Target, the nitrogen fixation protein NifU from an unclassified Spiroplasma (possibly a single domain): MTNREIMLKNYSEPEFKKELNGSNVVSEEYKSRSCNDDVVLFFNIDKTIIKEMTFMGEGCAVSTSNANLICKIFTNKNIQECKVIADEYLKMINNETFDRTIMGELLIFEDIRNQRSRKKCATLTMNTFINFITKFY

Starting design, a 91-residue minibinder: NSSKFEIPKDPKDRVLISVLVAKRDPDLAAELAGTVVLSERQIKGMAEYLDENVGKKIVEYAKKHGTKESEESAKKLLELLKKKKEEEENQ

Modelled complex:
């Protein structure tokens, strides 16, 4: 699959765009002042493993595909590992030195760092995740 | 039940897990959090998810098994939880 095909699939068929329900589910919302998009992340976490991560919200193709791919990658992953990936992803978008070896499919967003108007939509979900995790870490 | 939950040693893991288990097992939540010296950021974050009852249990556990520092931060968390409950009742 090309980068464009991956992005289109995650935008048009966002498998992880849904609410989670249950007593073990927590959520995090983050409003960007500079992007009209919003996101709410839902987490079903057992011990330190994200058993399922989903999102809801209104967004453009970049923010929606980004959120869906992140939820896919972080589901069934250790939360501290996800934090490392999130931190390195934000470095990539912000033109800082980052570890390419742990980005996986998130590399499809690398060129967004050159598009000022889209950077904020490409960081919305990871900023929301970091805001959630840093409440505890 | 022989399904043993091993208490994590990393204080940050204990904080996260304490929030996640608080509704179904407030005593375990207190055990996880009561020996952790909580930062101001952690106190604010935990207060978004915990209720006053769990906060009281955390302080009680910290008093018995924690340090002076963990008890002090647990009391700050409890004070924030009391303030939050009062604000909710006034709305």
């Amino acid at each position: 699959m090309t980068n464009r095909e991956i992005m289109l699939k995650n935008y048009s068929e966002p498998e992880f765009k849904k609410e989670l329900n249950g007593s073990n589910v927590v959520s995090e919302e983050y409003k960007s002042r500079s992007c009209n998009d919003d996101v709410v992340l839902f987490f079903n976490i057992d011990k330190t493993i994200i058993k399922e991560m989903t999102f809801m919200g209104e967004g453009c193709a970049v923010s929606t595909s980004n959120a869906n791919l992140i939820c896919k990658i972080f589901t069934n992953k250790n939360i501290q590992e996800c934090k490392v990936i999130a931190d390195e992803y934000l470095k990539m978008i912000n033109n800082e030195t980052f570890d390419r070896t742990i980005m996986g499919e998130l590399l499809i967003f690398e060129d967004i760092r050159n598009q000022r108007s889209r950077k904020k939509c490409a960081t919305l979900t990871m900023n929301t995740f970091i805001n959630f995790i840093t409440k505890f870490y | 039940n022989s399904s043993k939950f091993e208490i994590p040693k990393d204080p940050k893991d204990r904080v996260l897990i304490s929030v996640l288990v608080a509704k179904r097992d407030p005593d375990l939540a207190a055990e996880l959090a009561g020996t952790v010296v909580l930062s101001e950021r952690q106190i604010k974050g935990m207060a978004e998810y915990l209720d006053e009852n769990v906060g009281k249990k955390i302080v009680e556990y910290a008093k018995k098994h924690g340090t002076k520092e963990s008890e002090e931060s647990a009391k700050k968390l409890l004070e924030l939880l009391k303030k939050k409950k009062e604000e909710e009742e006034n709305q």

The site on the target includes a helical stretch from F132 to F136, followed by Y137, along with residues S23 to E28, I45 to T48, I79 and Q80. The binder meets it mainly with helices 1 and 3. All structures and binding outcomes here are computational estimates, and none has been measured. Each variant is compared with the template, the best design up to that point.

## Variant 1: R41->K

R41->K, in binder helix 3, is predicted to be tolerated, with no real change in rank. Lysine keeps the hydrogen bond to the backbone of target T134 but gives up arginine's other contacts with that residue. The template stays.

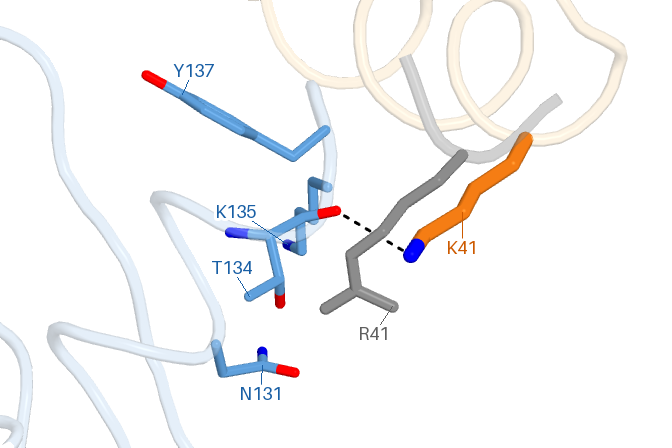
R41->K beside target T134, K135 and Y137, with the old side chain gray, the new one orange and target residues blue. Throughout, dashed lines are the polar contacts of just the one model drawn; the description keeps to bonds found in a majority of the models.

## Variant 2: I17->L, R24->K

With I17->L and R24->K in helix 1, predicted affinity holds about level. L17 only grazes target K47, where isoleucine packed, and K24 loses the hydrogen bond and most of the contact with target N24. These contacts seem dispensable in the starting design, which remains the template.

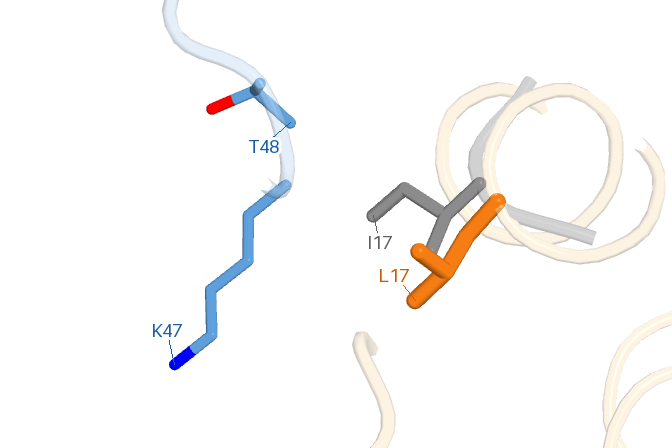
I17->L near target K47 and T48.

## Variant 3: L16->F, V19->R

L16->F with V19->R is predicted to be severely damaging. No reliable binding pose emerges. In the template both helix 1 residues rest on target F136, and L16 also reaches target I79 and Y137. A bulky ring or a long, charged side chain may fit poorly on this hydrophobic patch.

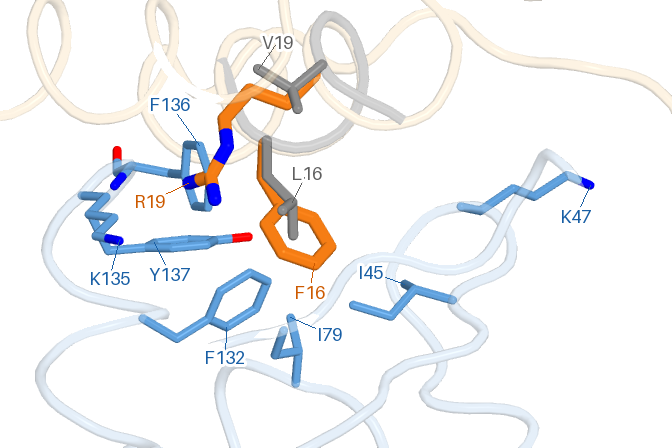
L16->F and V19->R, laid onto the earlier pose, near target I79, F136 and Y137.

## Variant 4: L20->I, G45->A

The combination of L20->I and G45->A ranks worse. In helix 1, I20 keeps target I45 but loses target V26, perhaps because its branch sits closer to the backbone. In helix 3, A45 packs against target K135 and F136, which glycine hardly reached. Either mutation could be responsible.

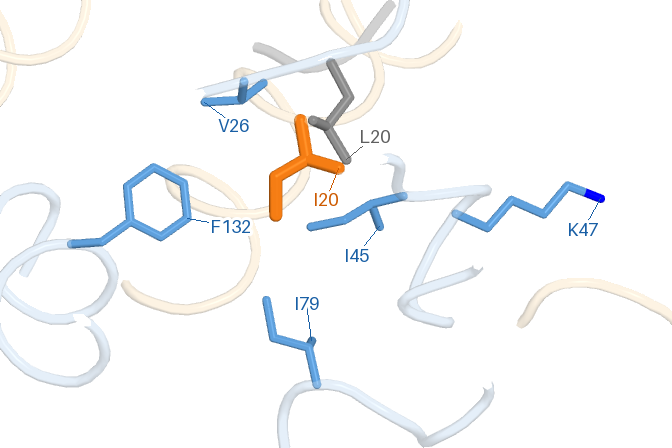
L20->I among target V26, I45 and F132.

## Variant 5: K12->N, Q42->N

K12->N and Q42->N together are predicted to stabilize the complex. In helix 1, N12 lies against target F136 as well as Y137, where lysine met only Y137. In helix 3, N42 hydrogen-bonds to the backbone of target K135, whereas glutamine bonded to the backbone of F136 and packed on it. Shorter side chains may sit more comfortably here, though their separate effects are unknown. Both carry into the new template.

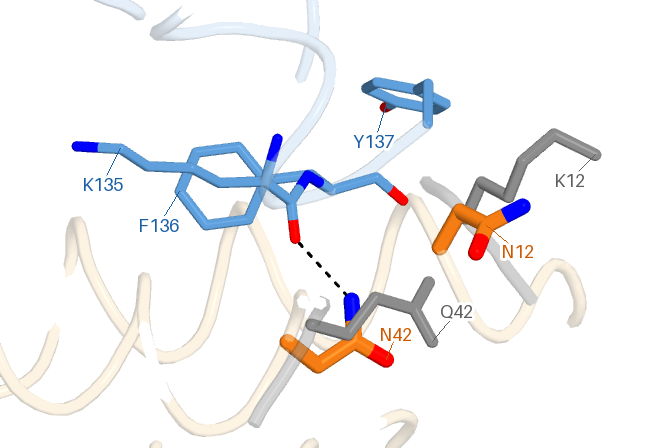
K12->N and Q42->N around target K135, F136 and Y137.

## Variant 6: I17->L, R41->K

Predicted affinity falls sharply with I17->L and R41->K. L17 again draws back from target K47. K41, however, packs on target T134 and K135 and bonds to the backbone of Y137, all barely reached by arginine in this template. Both mutations appeared in tolerated variants earlier, and the contacts do not explain the drop.

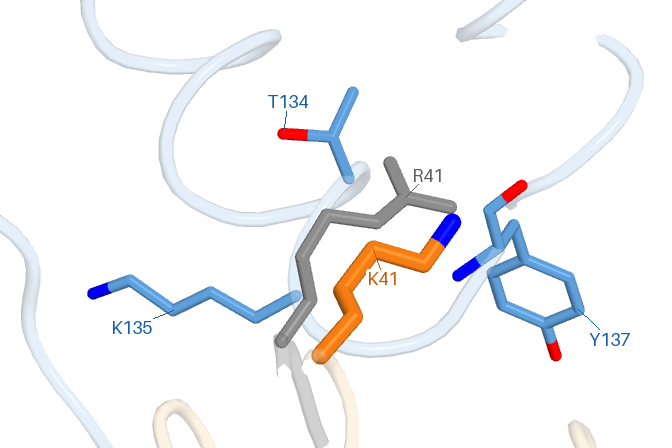
R41->K next to target T134, K135 and Y137.

## Variant 7: D13->E

D13->E alone is predicted to destabilize the complex greatly. In helix 1, aspartate packs on target T48 and Y137 and hydrogen-bonds to Y137, while glutamate keeps only T48. The charge is unchanged, so the extra methylene probably moves the carboxylate out of position.

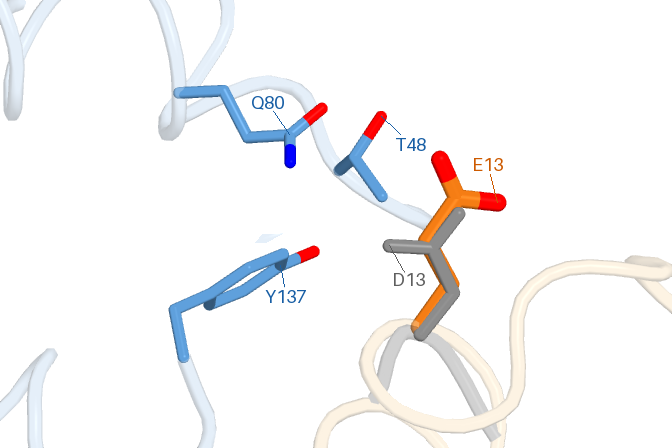
D13->E near target T48, Q80 and Y137.

## Variant 8: G45->K, Y49->V

G45->K plus Y49->V, both in helix 3, ranks far worse. The variant cannot be placed on the target with confidence. Y49 had covered target V26 and F132 and hydrogen-bonded to target E28 and the S27 backbone. Valine has neither that reach nor a hydroxyl, and the new lysine would bring positive charge close to target K135.

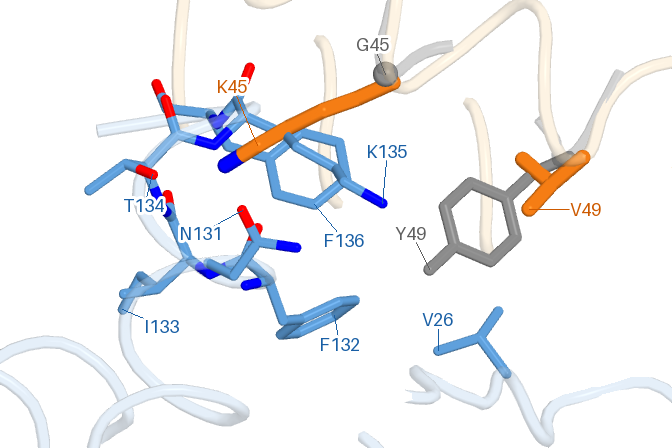
G45->K and Y49->V, laid onto the earlier pose, near target V26, F132 and K135.

## Variant 9: L16->I, Y49->E

L16->I and Y49->E are predicted to be highly damaging. The pose is again uncertain. Isoleucine reshapes the side chain that lay against target I79, F136 and Y137. Glutamate replaces an aromatic ring with a charge beside hydrophobic V26 and F132 and acidic E28 on the target, a likely mismatch.

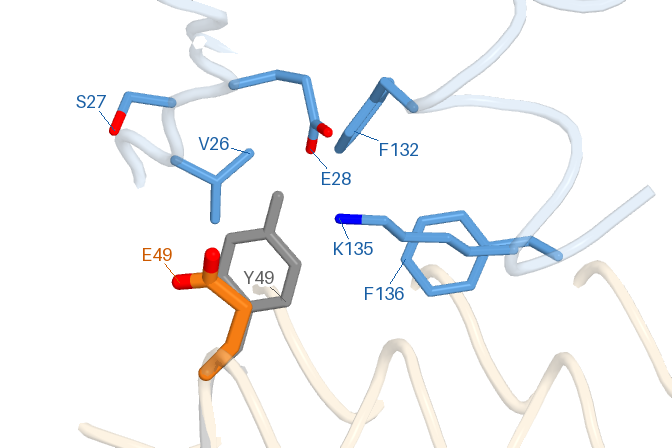
Y49->E, laid onto the earlier pose, near target V26, E28 and F132.

## Variant 10: V21->N

With V21->N in helix 1, predicted affinity rises. Valine had no consistent target contact, but asparagine packs on target K47 and hydrogen-bonds to its backbone, which plausibly explains the gain. Other contacts shift too: binder L16 trades target I79 for F132 and I133, and binder I17 leaves target K47. N21 joins the template.

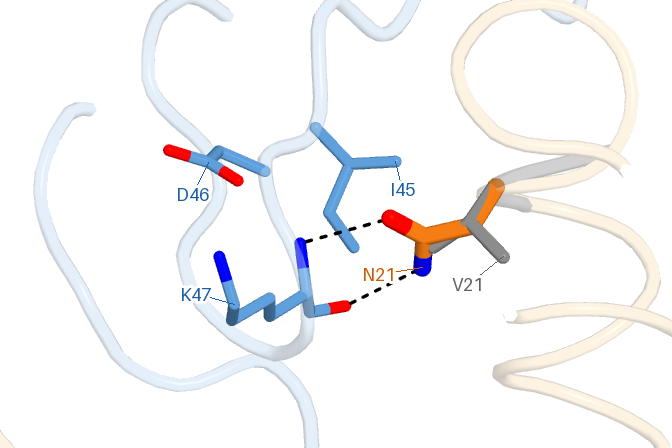
V21->N beside target D46 and K47, with the old binder laid onto the new pose.

## Variant 11: F5->V, K23->L

F5->V with K23->L ranks much worse. In the binder's N-terminal loop, F5 packed on target K47 and T48, while valine merely brushes T48. L23, in helix 1, keeps target S23 and adds N24. Losing the ring is a plausible cause, though leucine may also suit this polar loop poorly.

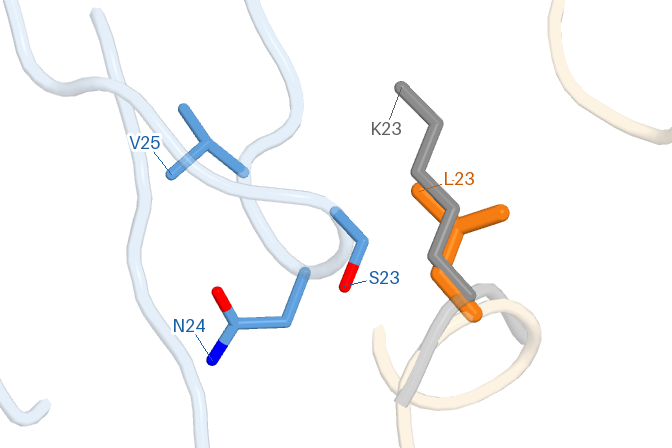
K23->L by target S23, N24 and V25.

## Variant 12: F5->L, V19->Q

F5->L and V19->Q are predicted to destabilize the complex severely. No dependable pose is found. The pair removes the ring from target K47 and T48 and puts a polar amide where valine met target F136. Either could cost hydrophobic packing.

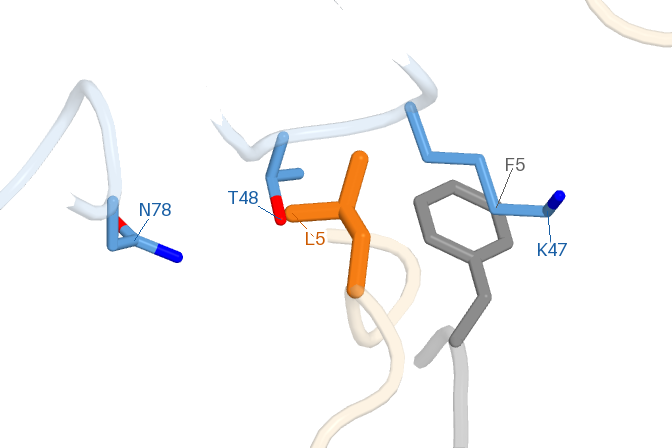
F5->L, laid onto the earlier pose, near target K47 and T48.

## Variant 13: N42->W, E48->Y

Predicted affinity falls steeply with N42->W and E48->Y in helix 3. In this template N42 bonds to the backbone of target F136, and tryptophan keeps that bond and adds packing. Y48 loses glutamate's salt bridge and most of its contact with target K135. The missing charge pair may outweigh the added packing.

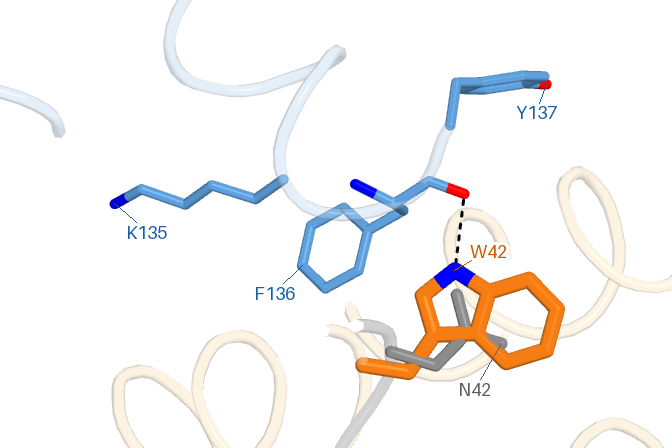
N42->W against target K135, F136 and Y137.

## Variant 14: N12->M, N42->F

The variant with N12->M and N42->F ranks far below the template. Its binding pose is unresolved. N12 had packed on target F136 and Y137, and N42 had bonded to the F136 backbone. Larger hydrophobic side chains may crowd this end of the target helix.

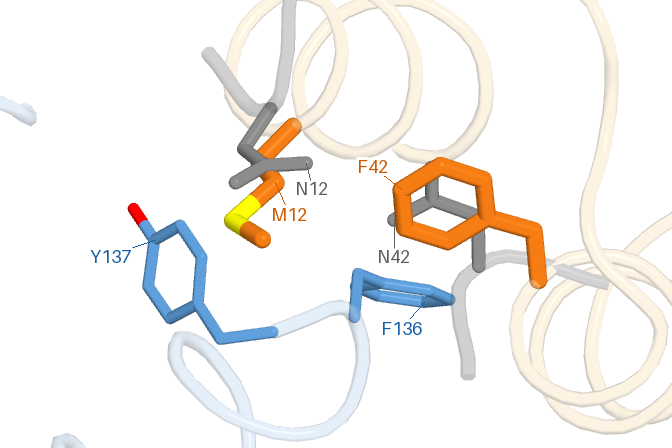
N12->M and N42->F near target F136 and Y137.

## Variant 15: R24->L, Y49->H

R24->L together with Y49->H is predicted to be very damaging. L24 retains target N24 but loses D46. Of tyrosine's partners on the target, H49 keeps only F132, giving up packing on V26 and F136 and hydrogen bonds to E28 and K135. Histidine appears too short to span them.

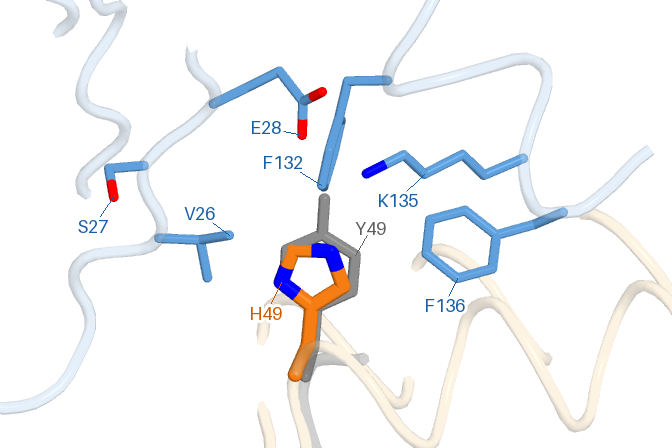
Y49->H among target V26, E28, F132, K135 and F136.

## Variant 16: L20->M, M46->W

L20->M and M46->W bring a large fall in predicted affinity. No convincing pose remains. L20 had nestled among target V26, I45 and F132, while M46, in helix 3, only skimmed target F136. Methionine may match leucine's space poorly, or tryptophan may be too bulky.

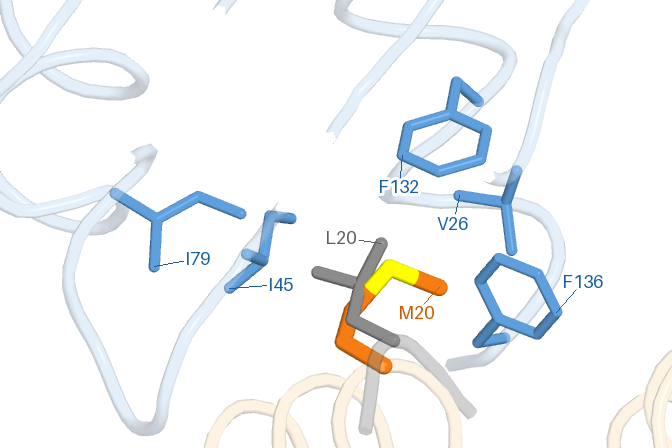
L20->M among target V26, I45 and F132.

## Variant 17: L20->D, K23->Y

L20->D with K23->Y ranks far worse. This variant also lacks a trustworthy pose. Aspartate would face the hydrophobic V26, I45 and F132 of the target, where shedding water from a charge is costly. Tyrosine meanwhile adds bulk where lysine touched target S23.

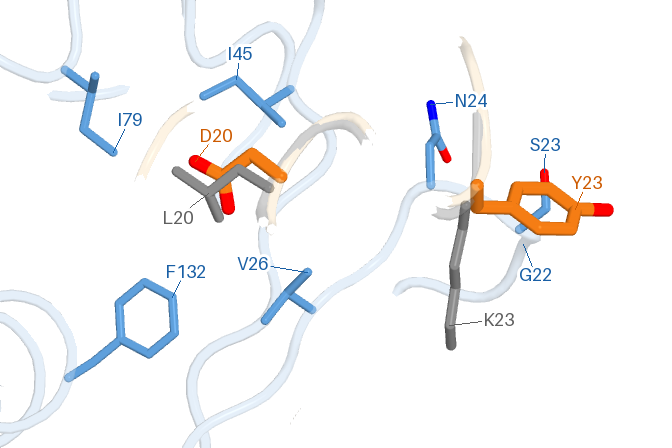
L20->D and K23->Y, laid onto the earlier pose, near target S23, V26, I45 and F132.

## Variant 18: R41->K, K56->E

R41->K paired with K56->E is predicted to be advantageous. K41 keeps the hydrogen bond to the backbone of target T134, loses the one to Y137, and packs on target K135 and Y137. Position 56, in helix 4, makes no lasting target contact with either side chain, so any effect is presumably indirect. Given the mixed history of R41->K, neither mutation can take sole credit. Both enter the template.

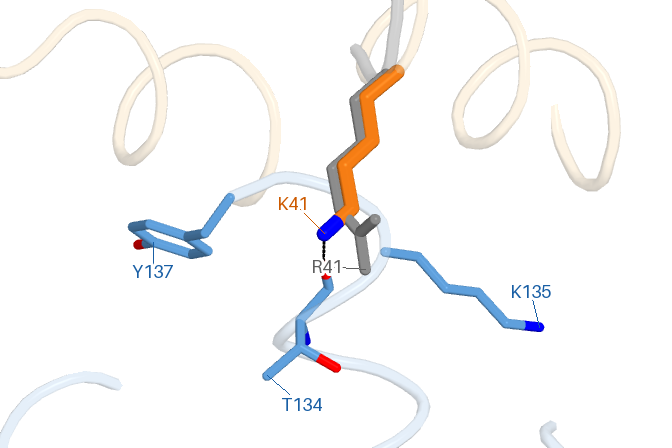
R41->K alongside target T134, K135 and Y137.

## Variant 19: F5->Y, D13->S

With F5->Y and D13->S, the design ranks worse. Y5 leaves target K47 and T48 for target I49. S13 preserves aspartate's hydrogen bonds to target Q80 and Y137 but no longer packs on Y137. Either loss of packing may account for the decline, and the template stays.

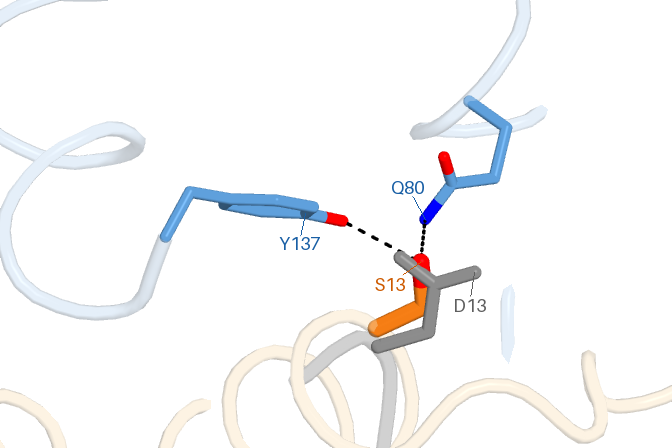
D13->S near target Q80 and Y137.

## Final design

Variant 18 is the best overall, carrying K12->N, V21->N, R41->K, Q42->N and K56->E. It ranks far better than the starting design, and its interface is predicted with confidence.

Final sequence: NSSKFEIPKDPNDRVLISVLNAKRDPDLAAELAGTVVLSEKNIKGMAEYLDENVGEKIVEYAKKHGTKESEESAKKLLELLKKKKEEEENQ

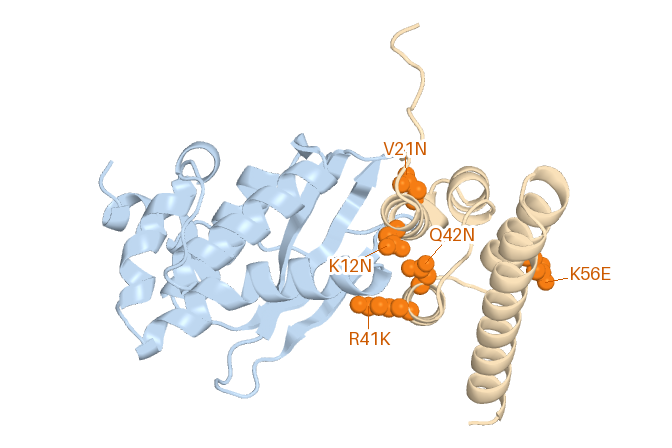
The whole final complex, with the target pale blue, the binder pale orange and side chains that differ from the start as orange spheres.

## What the target favors

The predictions favor a hydrophobic center. Binder V15, L16 and V19 cover target F136, with L16 also reaching F132, while binder L20 fits among target V26, I45, I79 and F132. Position 49 favors tyrosine, which packs on the same patch and hydrogen-bonds to target E28 and K135. In the loop, binder F5 supplies a ring for target K47 and T48.

Around this center, the predictions favor short polar side chains: N12 against target F136 and Y137, D13 bonding to target Q80 and Y137, and N21 and N42 bonding to the target backbone at K47 and F136. Binder E48 and R24 form salt bridges with target K135 and D46, respectively. Whether lysine suits position 41 depends on the rest of the design.

The changes to avoid are charged or reshaped side chains at binder positions 16, 19 and 20, smaller residues at 5 and 49, bulky hydrophobic residues at 12 and 42, and glutamate at 13. Most of this evidence comes from paired mutations, so the clearest single-position lessons are the predicted preferences for aspartate over glutamate at 13 and asparagine over valine at 21.